# Mutating a helical minibinder against an Ascaridoidea C-type lectin domain

The surface covered by the binder centred on a short helix of the target, a C-type lectin domain-containing protein from Ascaridoidea. This helix exposed hydrophobic side chains beside acidic and polar ones, and the surrounding loops added both greasy and charged groups. All structures and binding outcomes described here were computed, not measured.

Target sequence: MLRSIVVILVCAAFANAQRCPSGWFTSPISKNLCYNFTISRANFFLASDTCQQMNPRSSLATITNVFENAALRAFALNFDEKPLAWIGLNDVAENGEWIWLNGNQSVFKKWAPGYPKSEPNALCVAMNSITGLWVNKDCATRLPFFCSSDQFIYQDNFTTTTALRAKRVS

Starting binder, 63 residues: MSSLSPEERRAALAEYRAELRRVRRELEAAGASEAEIRERTDRLFARWMRRILGRDPAADDDD

Structure prediction before any mutation:
Amino acid sequence: MLRSIVVILVCAAFANAQRCPSGWFTSPISKNLCYNFTISRANFFLASDTCQQMNPRSSLATITNVFENAALRAFALNFDEKPLAWIGLNDVAENGEWIWLNGNQSVFKKWAPGYPKSEPNALCVAMNSITGLWVNKDCATRLPFFCSSDQFIYQDNFTTTTALRAKRVS
Amino acid sequence: MSSLSPEERRAALAEYRAELRRVRRELEAAGASEAEIRERTDRLFARWMRRILGRDPAADDDD
């Protein structure tokens, strides 16, 4: 209780006021889901690691419905880049199953016409921000990328030396 | 039909992701630029994808 006096004042404000940390934007349909768009270009797995460096619970974005897809598309349209950006869908095991990196079981798909293509090494999925439709690409391709996470609320409760030990407030 | 079972492919992918994180951390500590990190991690990716898939990544869609 006494340990909480100082921490309560700071944590209560953060727990009630902020759903997403600075640089992340809130899902229009899920209060606890946050997204980030990064214009730095990276291969699929470096992009995923970059998401985790920003937040250990995040990954390349998981998209489970048309509203999430539209939100990511709308945000990416604000950038003057080539239209492709990584999302978390992949078949890196090359077993014919497209899976989300975070293990989400959603079967929602938004493939562009004629996709997925049967090309060697085209095992990772990008969104075209102009159309909102998905294409498969060689995972080595350097692209901008989306991150998503649903674990930010608890990480903002701690602003101590422990945060330095964990790289960031987790 | 790779030489790896689905469980072995998942394990190899987890090893690759741990190695990527370690290599990136070392490069950042050494002051490497973002361009160098991308180039070094691209080479690491190619090495591991050859191990996991049994072949080199294609380069048709670069740039």

Two binder helices met this surface. On the first, Leu13, Tyr16, Arg17 and Leu20 gathered around target Phe45. On the second, Ile37 and Thr41 rested against target Leu46. Each round mutated the baseline, the best design up to that point. Residues belong to the binder unless assigned to the target, a distinction that matters because both chains had a Phe45.

## Leu13Tyr + Asp42Ser + Asp56Ser

This variant was predicted to be a weaker binder than the baseline, and it could not be placed reliably on the target. Leu13 had lain against target Phe45 and Val92, where tyrosine may have been too bulky. Asp42 had formed a hydrogen bond with target Asn43 and a salt bridge with target Arg142, and neutral serine could not supply that charge. Asp56 had only grazed the target.

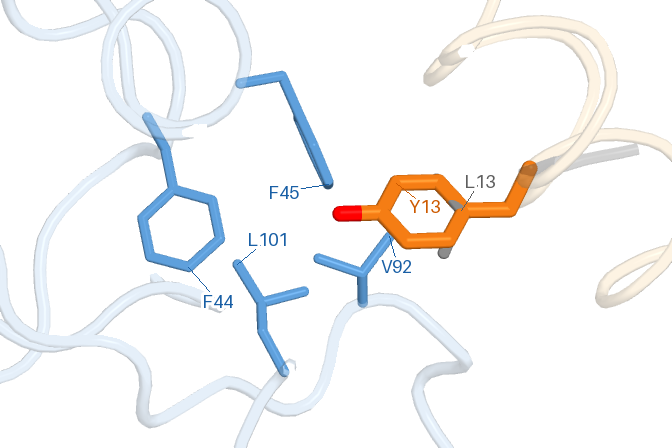
Leu13Tyr overlaid on the baseline pose near target Phe44, Phe45, Val92 and Leu101, with the old side chain gray, the new one orange and the target blue. Each close-up shows one of several predicted models, with close polar atoms joined by dashes; the description keeps to bonds found in a majority of the models.

## Leu20Ile + Asp42Leu

With Leu20Ile + Asp42Leu, the binder ended up with worse predicted binding. No dependable pose emerged. Leu20 had contacted target Phe45 and Leu46, and isoleucine, which branches closer to the backbone, may have fitted them less well. Leucine at position 42 could make neither of the aspartate's polar bonds.

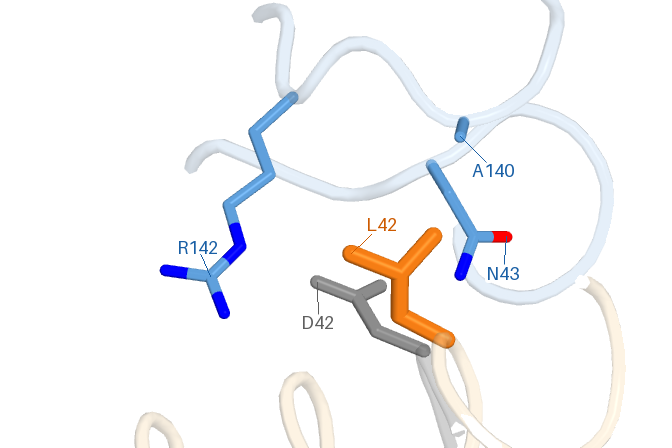
Asp42Leu overlaid on the baseline pose beside target Asn43, Ala140 and Arg142.

## Leu20Phe + Arg24Leu + Phe45Tyr

The computed outlook for this variant was negative, and its position on the target was uncertain. Arg24 had lain along target Leu46, paired with target Asp49 and hydrogen-bonded to target Thr50 and Gln53. Leucine offered only the hydrophobic part of that role. The other mutations enlarged Leu20 and added a hydroxyl to Phe45, which had nestled against target Phe45, Cys139 and Ala140. Any of the three could have contributed.

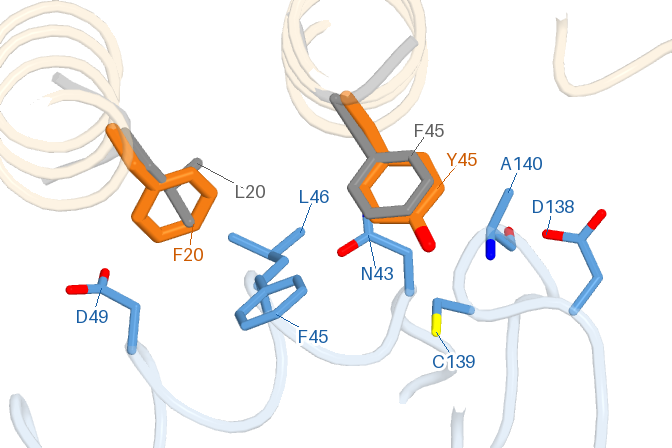
Phe45Tyr and Leu20Phe overlaid on the baseline pose near target Phe45, Leu46, Cys139 and Ala140.

## Leu13Ile + Arg25Met + Arg55Met

In this variant, modelled recognition of the target was poorer. No binding mode was well supported. Arg25 had made no lasting contact and Arg55 had merely brushed target Asn121. Suspicion therefore fell on the reshaped side chain at position 13, although removing two positive charges may also have mattered.

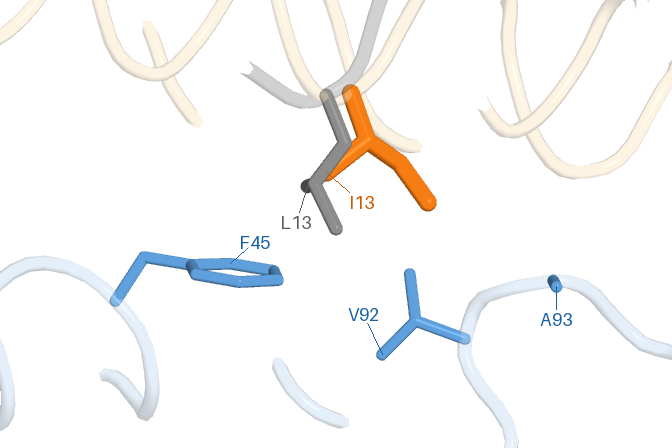
Leu13Ile beside target Phe45, Val92 and Ala93.

## Asp42Arg + Ile52Tyr

Asp42Arg + Ile52Tyr weakened the predicted interaction and left the complex poorly defined. Reversing the charge at position 42 would set an arginine against target Arg142, plausibly turning attraction into repulsion. Ile52 had no persistent target contact to lose.

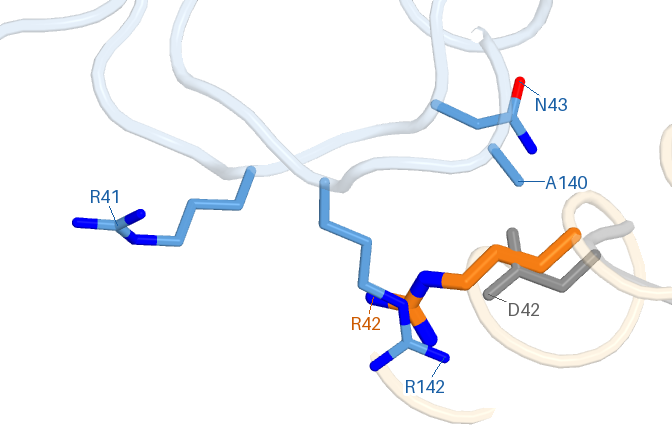
Asp42Arg overlaid on the baseline pose near target Arg41, Asn43 and Arg142.

## Glu39Gln + Ile52Leu + Ala58Leu

Built from the same baseline, this variant was expected to bind more weakly. Its placement was unresolved. Glu39 had only skimmed target Arg142, Ala58 had done the same to target Asp138, and Ile52 lacked a regular partner. Such marginal contacts did not explain the result.

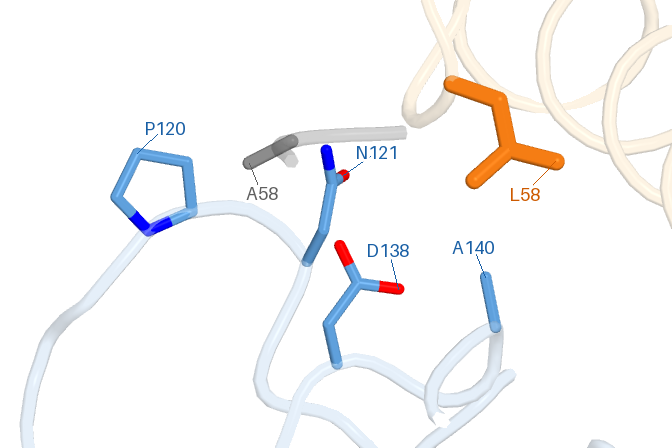
Ala58Leu overlaid on the baseline pose near target Pro120, Asn121, Asp138 and Ala140.

## Arg21Asn + Leu53Ser

With Arg21Asn + Leu53Ser, modelled binding was worse, and no convincing complex formed. Arg21 had made a salt bridge with target Asp49 and a hydrogen bond with target Gln52, but asparagine is shorter and uncharged. Serine likewise lacked the hydrophobic bulk that Leu53 had set against target Leu123. The two effects could not be separated.

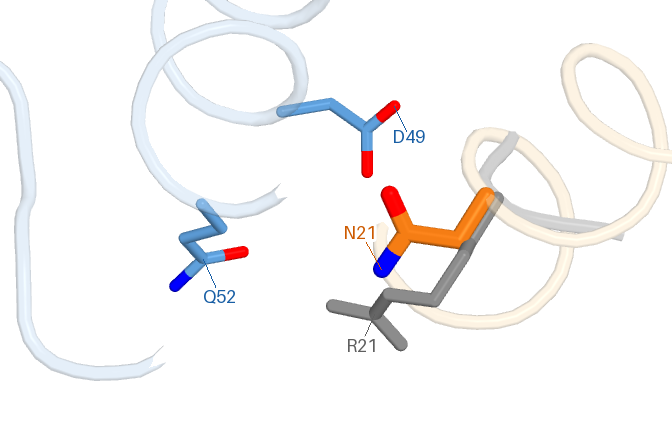
Arg21Asn overlaid on the baseline pose beside target Asp49 and Gln52.

## Arg17Ile + Arg38Gln

The predicted outlook for this pair was roughly neutral, and the baseline was retained. The binder, however, adopted a different pose. Arg17 had contacted target Phe45 and hydrogen-bonded to target Ser48, whereas Ile17 met target Ala71. Arg38 had sat close to the like charge of target Arg142, whereas Gln38 lightly touched target Val66 and Lys110. The round therefore said little about relieving that repulsion at the original site.

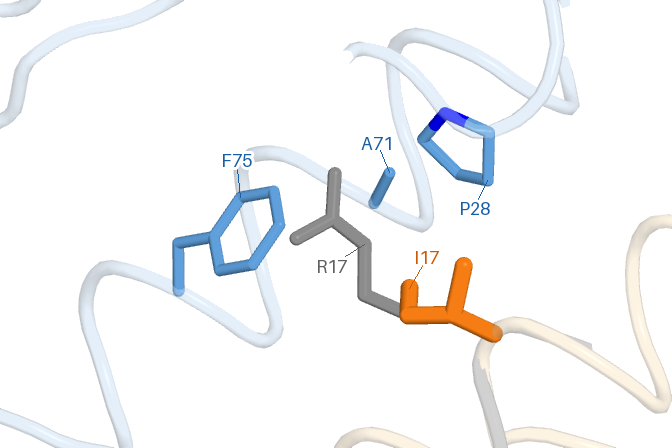
Arg17Ile near target Pro28, Ala71 and Phe75, with the old binder superposed on the new pose.

## Arg24His + Pro57Ser + Asp63Glu

In this variant, predicted recognition was far better, and it became the baseline. His24 kept the arginine's contacts with target Leu46 and Thr50 and its hydrogen bond to target Gln53. A hydrogen bond to target Asp49 replaced the salt bridge, and the one to target Thr50 disappeared. Elsewhere, Arg21 settled against target Asp49, while Leu13 lost contact with target Phe45 and Arg17 lost its bond to target Ser48.

Neither Ser57 nor Glu63 engaged the target consistently. Histidine was thus the likeliest source of the gain, perhaps because its compact ring combined packing and hydrogen bonding with less flexibility than arginine. It was never tested alone.

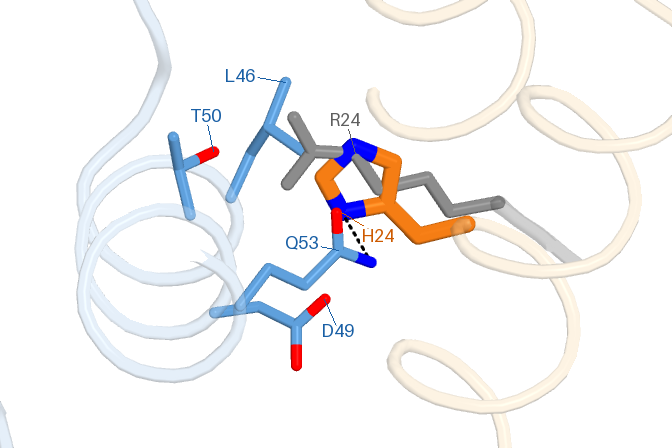
Arg24His among target Leu46, Asp49, Thr50 and Gln53.

## Leu13Asp + Glu34Leu

Leu13Asp + Glu34Leu greatly weakened the computed interaction. The binder had no credible placement. Leu13 had still rested on target Val92, and a carboxylate would be costly to bury against that nonpolar side chain. Glu34 had made only glancing contact with target Ser40.

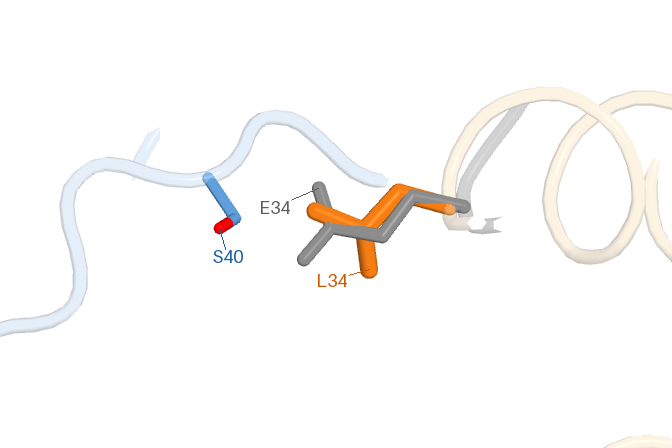
Glu34Leu overlaid on the baseline pose beside target Ser40.

## Leu13Met + Leu53Val

This variant was predicted to be much the weaker binder, with no trustworthy pose. Both mutations preserved hydrophobicity but altered shape. Methionine put a flexible chain where Leu13 had met target Val92, and valine shortened a residue that had only just reached target Leu123 and its neighbours. Hydrophobicity alone appeared insufficient at one or both positions.

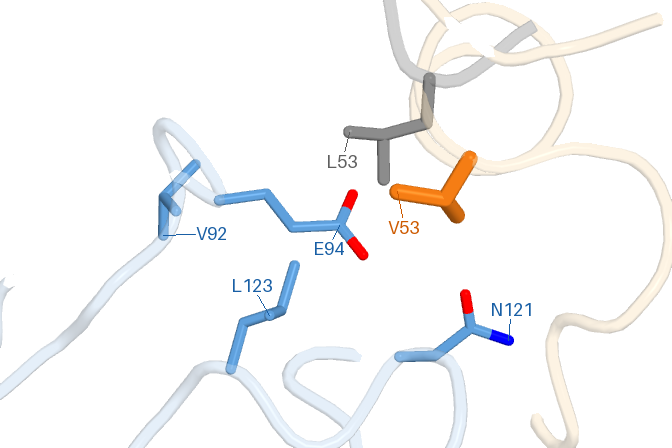
Leu53Val near target Val92, Glu94, Asn121 and Leu123.

## Ser57Pro + Asp60Pro

With Ser57Pro + Asp60Pro, the binder ended up with better predicted binding, and both mutations were carried forward. The first restored the original proline. Neither position held a stable target contact before or after, but Leu13 regained its contact with target Phe45. The prolines may have stiffened the tail, or losing an acidic residue may have helped; the contacts did not settle the cause.

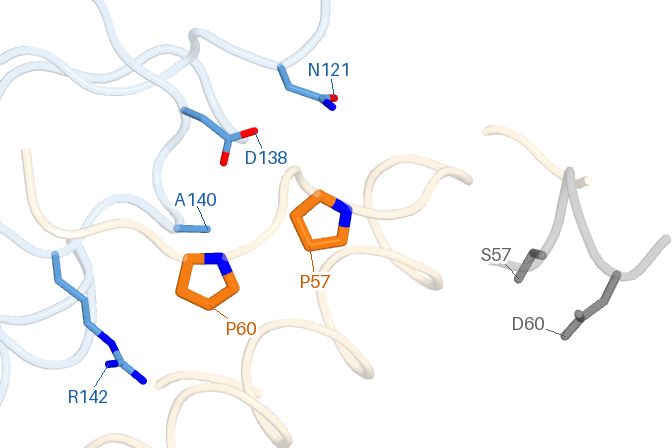
Ser57Pro and Asp60Pro with target Asn121, Asp138, Ala140 and Arg142, the old binder superposed on the new pose.

## Phe45Ile + Pro57Val

The modelled outlook for this pair was strongly negative, and the binding mode became uncertain. Phe45 had spanned target Phe45, Cys139 and Ala140, a surface that isoleucine probably covered less well than a flat aromatic ring. Pro57 had no steady partner, though valine may have loosened the tail.

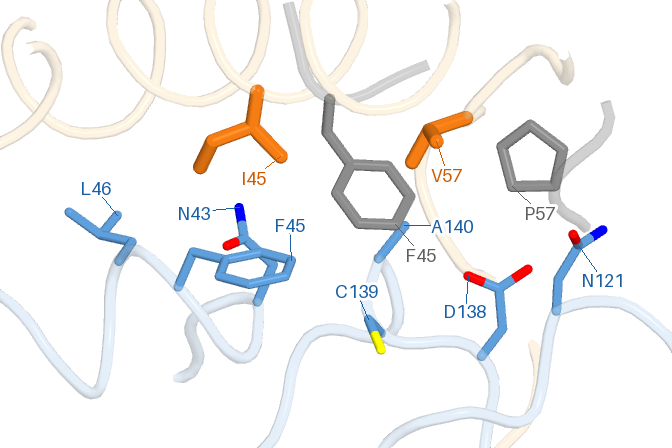
Phe45Ile and Pro57Val near target Phe45, Asn121, Cys139 and Ala140.

## Arg10Leu + Arg25Glu + Thr41Ala

In this variant, computed recognition was far poorer. Leu10 kept the contact with target Ala93 but lost the arginine's salt bridge to target Glu94. Ala41 still met target Leu46, with less bulk than threonine, and Glu25 just reached target Gln53.

Elsewhere, Leu53 left target Leu123. Arg55 paired with target Glu94, Met49 met target Asn121 and Pro57 met target Ala140, but these additions evidently did not compensate.

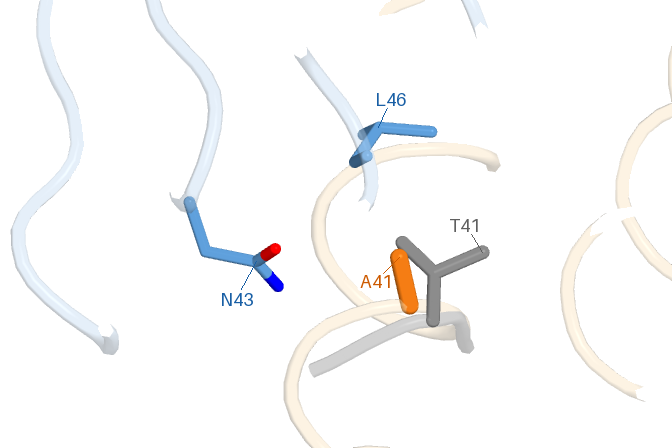
Thr41Ala beside target Asn43 and Leu46.

## Arg9Ser + Ile52Tyr

Arg9Ser + Ile52Tyr sharply weakened the predicted interaction, leaving no reliable pose. Arg9 had lain against target Ala93, which serine was probably too short to reach. Ile52 had grazed target Val92, and a tyrosine there may have crowded the edge of the interface.

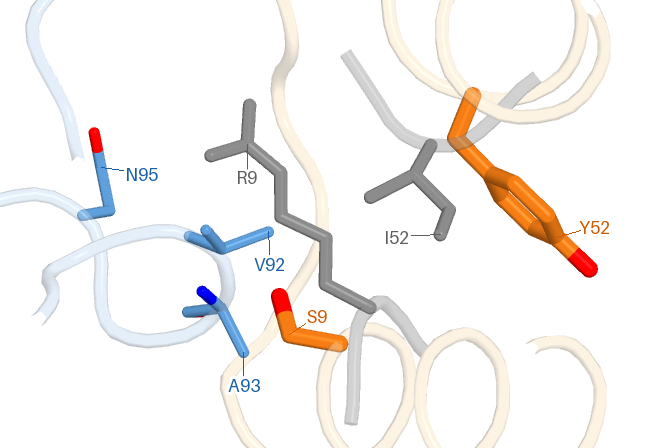
Arg9Ser and Ile52Tyr overlaid on the baseline pose near target Val92, Ala93 and Asn95.

## Pro6Val + Phe45Tyr + Ile52Val

Built from the baseline, this variant was the weaker binder in the prediction. Tyr45 kept the phenylalanine's contacts with target Phe45, Cys139 and Ala140, so the site could accommodate the ring, though its hydroxyl may have carried a cost. Val6 leaned more firmly on target Asn95 than proline had, and Arg55 paired with target Glu94. However, Val52 no longer reached target Val92, and Leu53 lost target Leu123.

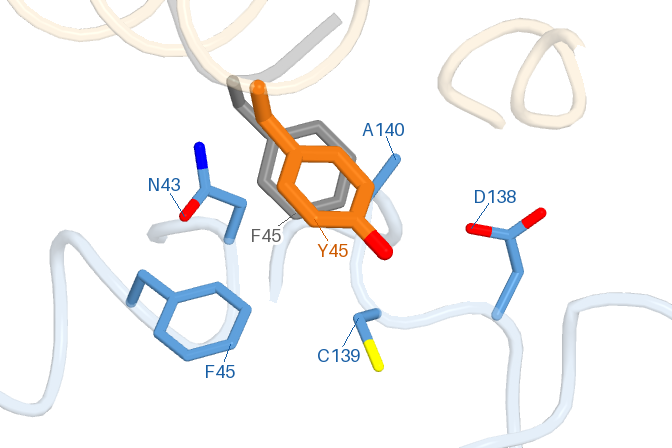
Phe45Tyr near target Asn43, Phe45, Cys139 and Ala140.

## Arg21His + Thr41Lys

With Arg21His + Thr41Lys, expected binding was far worse. The pose shifted. His21 hydrogen-bonded to target Gln53 instead of lying against target Asp49, while Lys41 kept contact with target Leu46 and formed a salt bridge to Asp49.

Despite further new contacts from Arg9, Phe45 and Arg55, His24 lost both target Leu46 and its hydrogen bond to target Asp49, and Arg17 left target Phe45. The lysine may have competed with His24 for the aspartate.

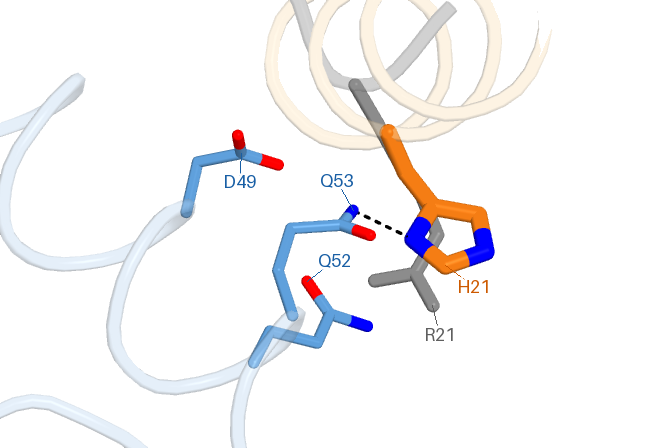
Arg21His beside target Asp49, Gln52 and Gln53.

## The resulting design

The best design was the one produced by Ser57Pro + Asp60Pro, which differed from the start by Arg24His + Asp60Pro + Asp63Glu. It was predicted to bind far better than the starting binder, with a confidently modelled interface.

Final sequence: MSSLSPEERRAALAEYRAELRRVHRELEAAGASEAEIRERTDRLFARWMRRILGRDPAAPDDE

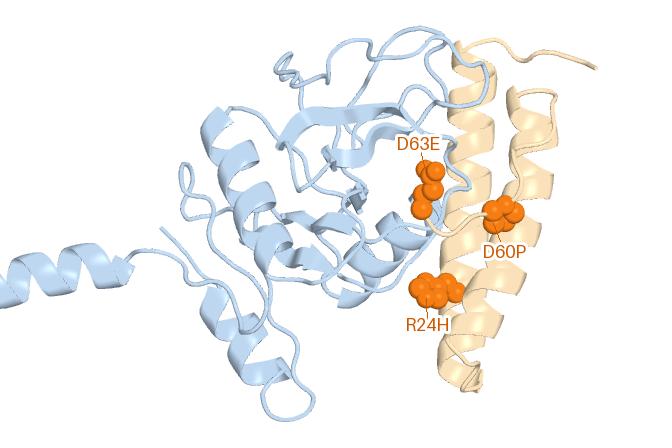
The final complex, with the target pale blue, the binder pale orange and the side chains that differ from the start as orange spheres.

## What the target wanted from a binder

Because mutations were always combined, preferences at single positions remained inferences. The predictions favored close hydrophobic cover of target Phe45 by Leu13, Tyr16, Leu20, the binder's Phe45 and the stem of Arg17. Ile37 and Thr41 covered target Leu46, while Met49 and Leu53 met target Val92 and Leu123.

Around this core, they favored a compact hydrogen-bonding ring at position 24, facing target Asp49 and Gln53, and an acid at position 42 for target Asn43 and Arg142. Long arginines suited positions 9 and 10, beside target Ala93 and Glu94, and position 21, beside target Asp49. Prolines at 57 and 60 were favored without direct contact.

The changes to avoid, on these predictions, were reshaping Leu13, Leu20 or Phe45, even conservatively, removing the charge of Asp42, shortening Leu53, and replacing Ile52 or Thr41. A new salt bridge did not rescue any variant that had given up established packing.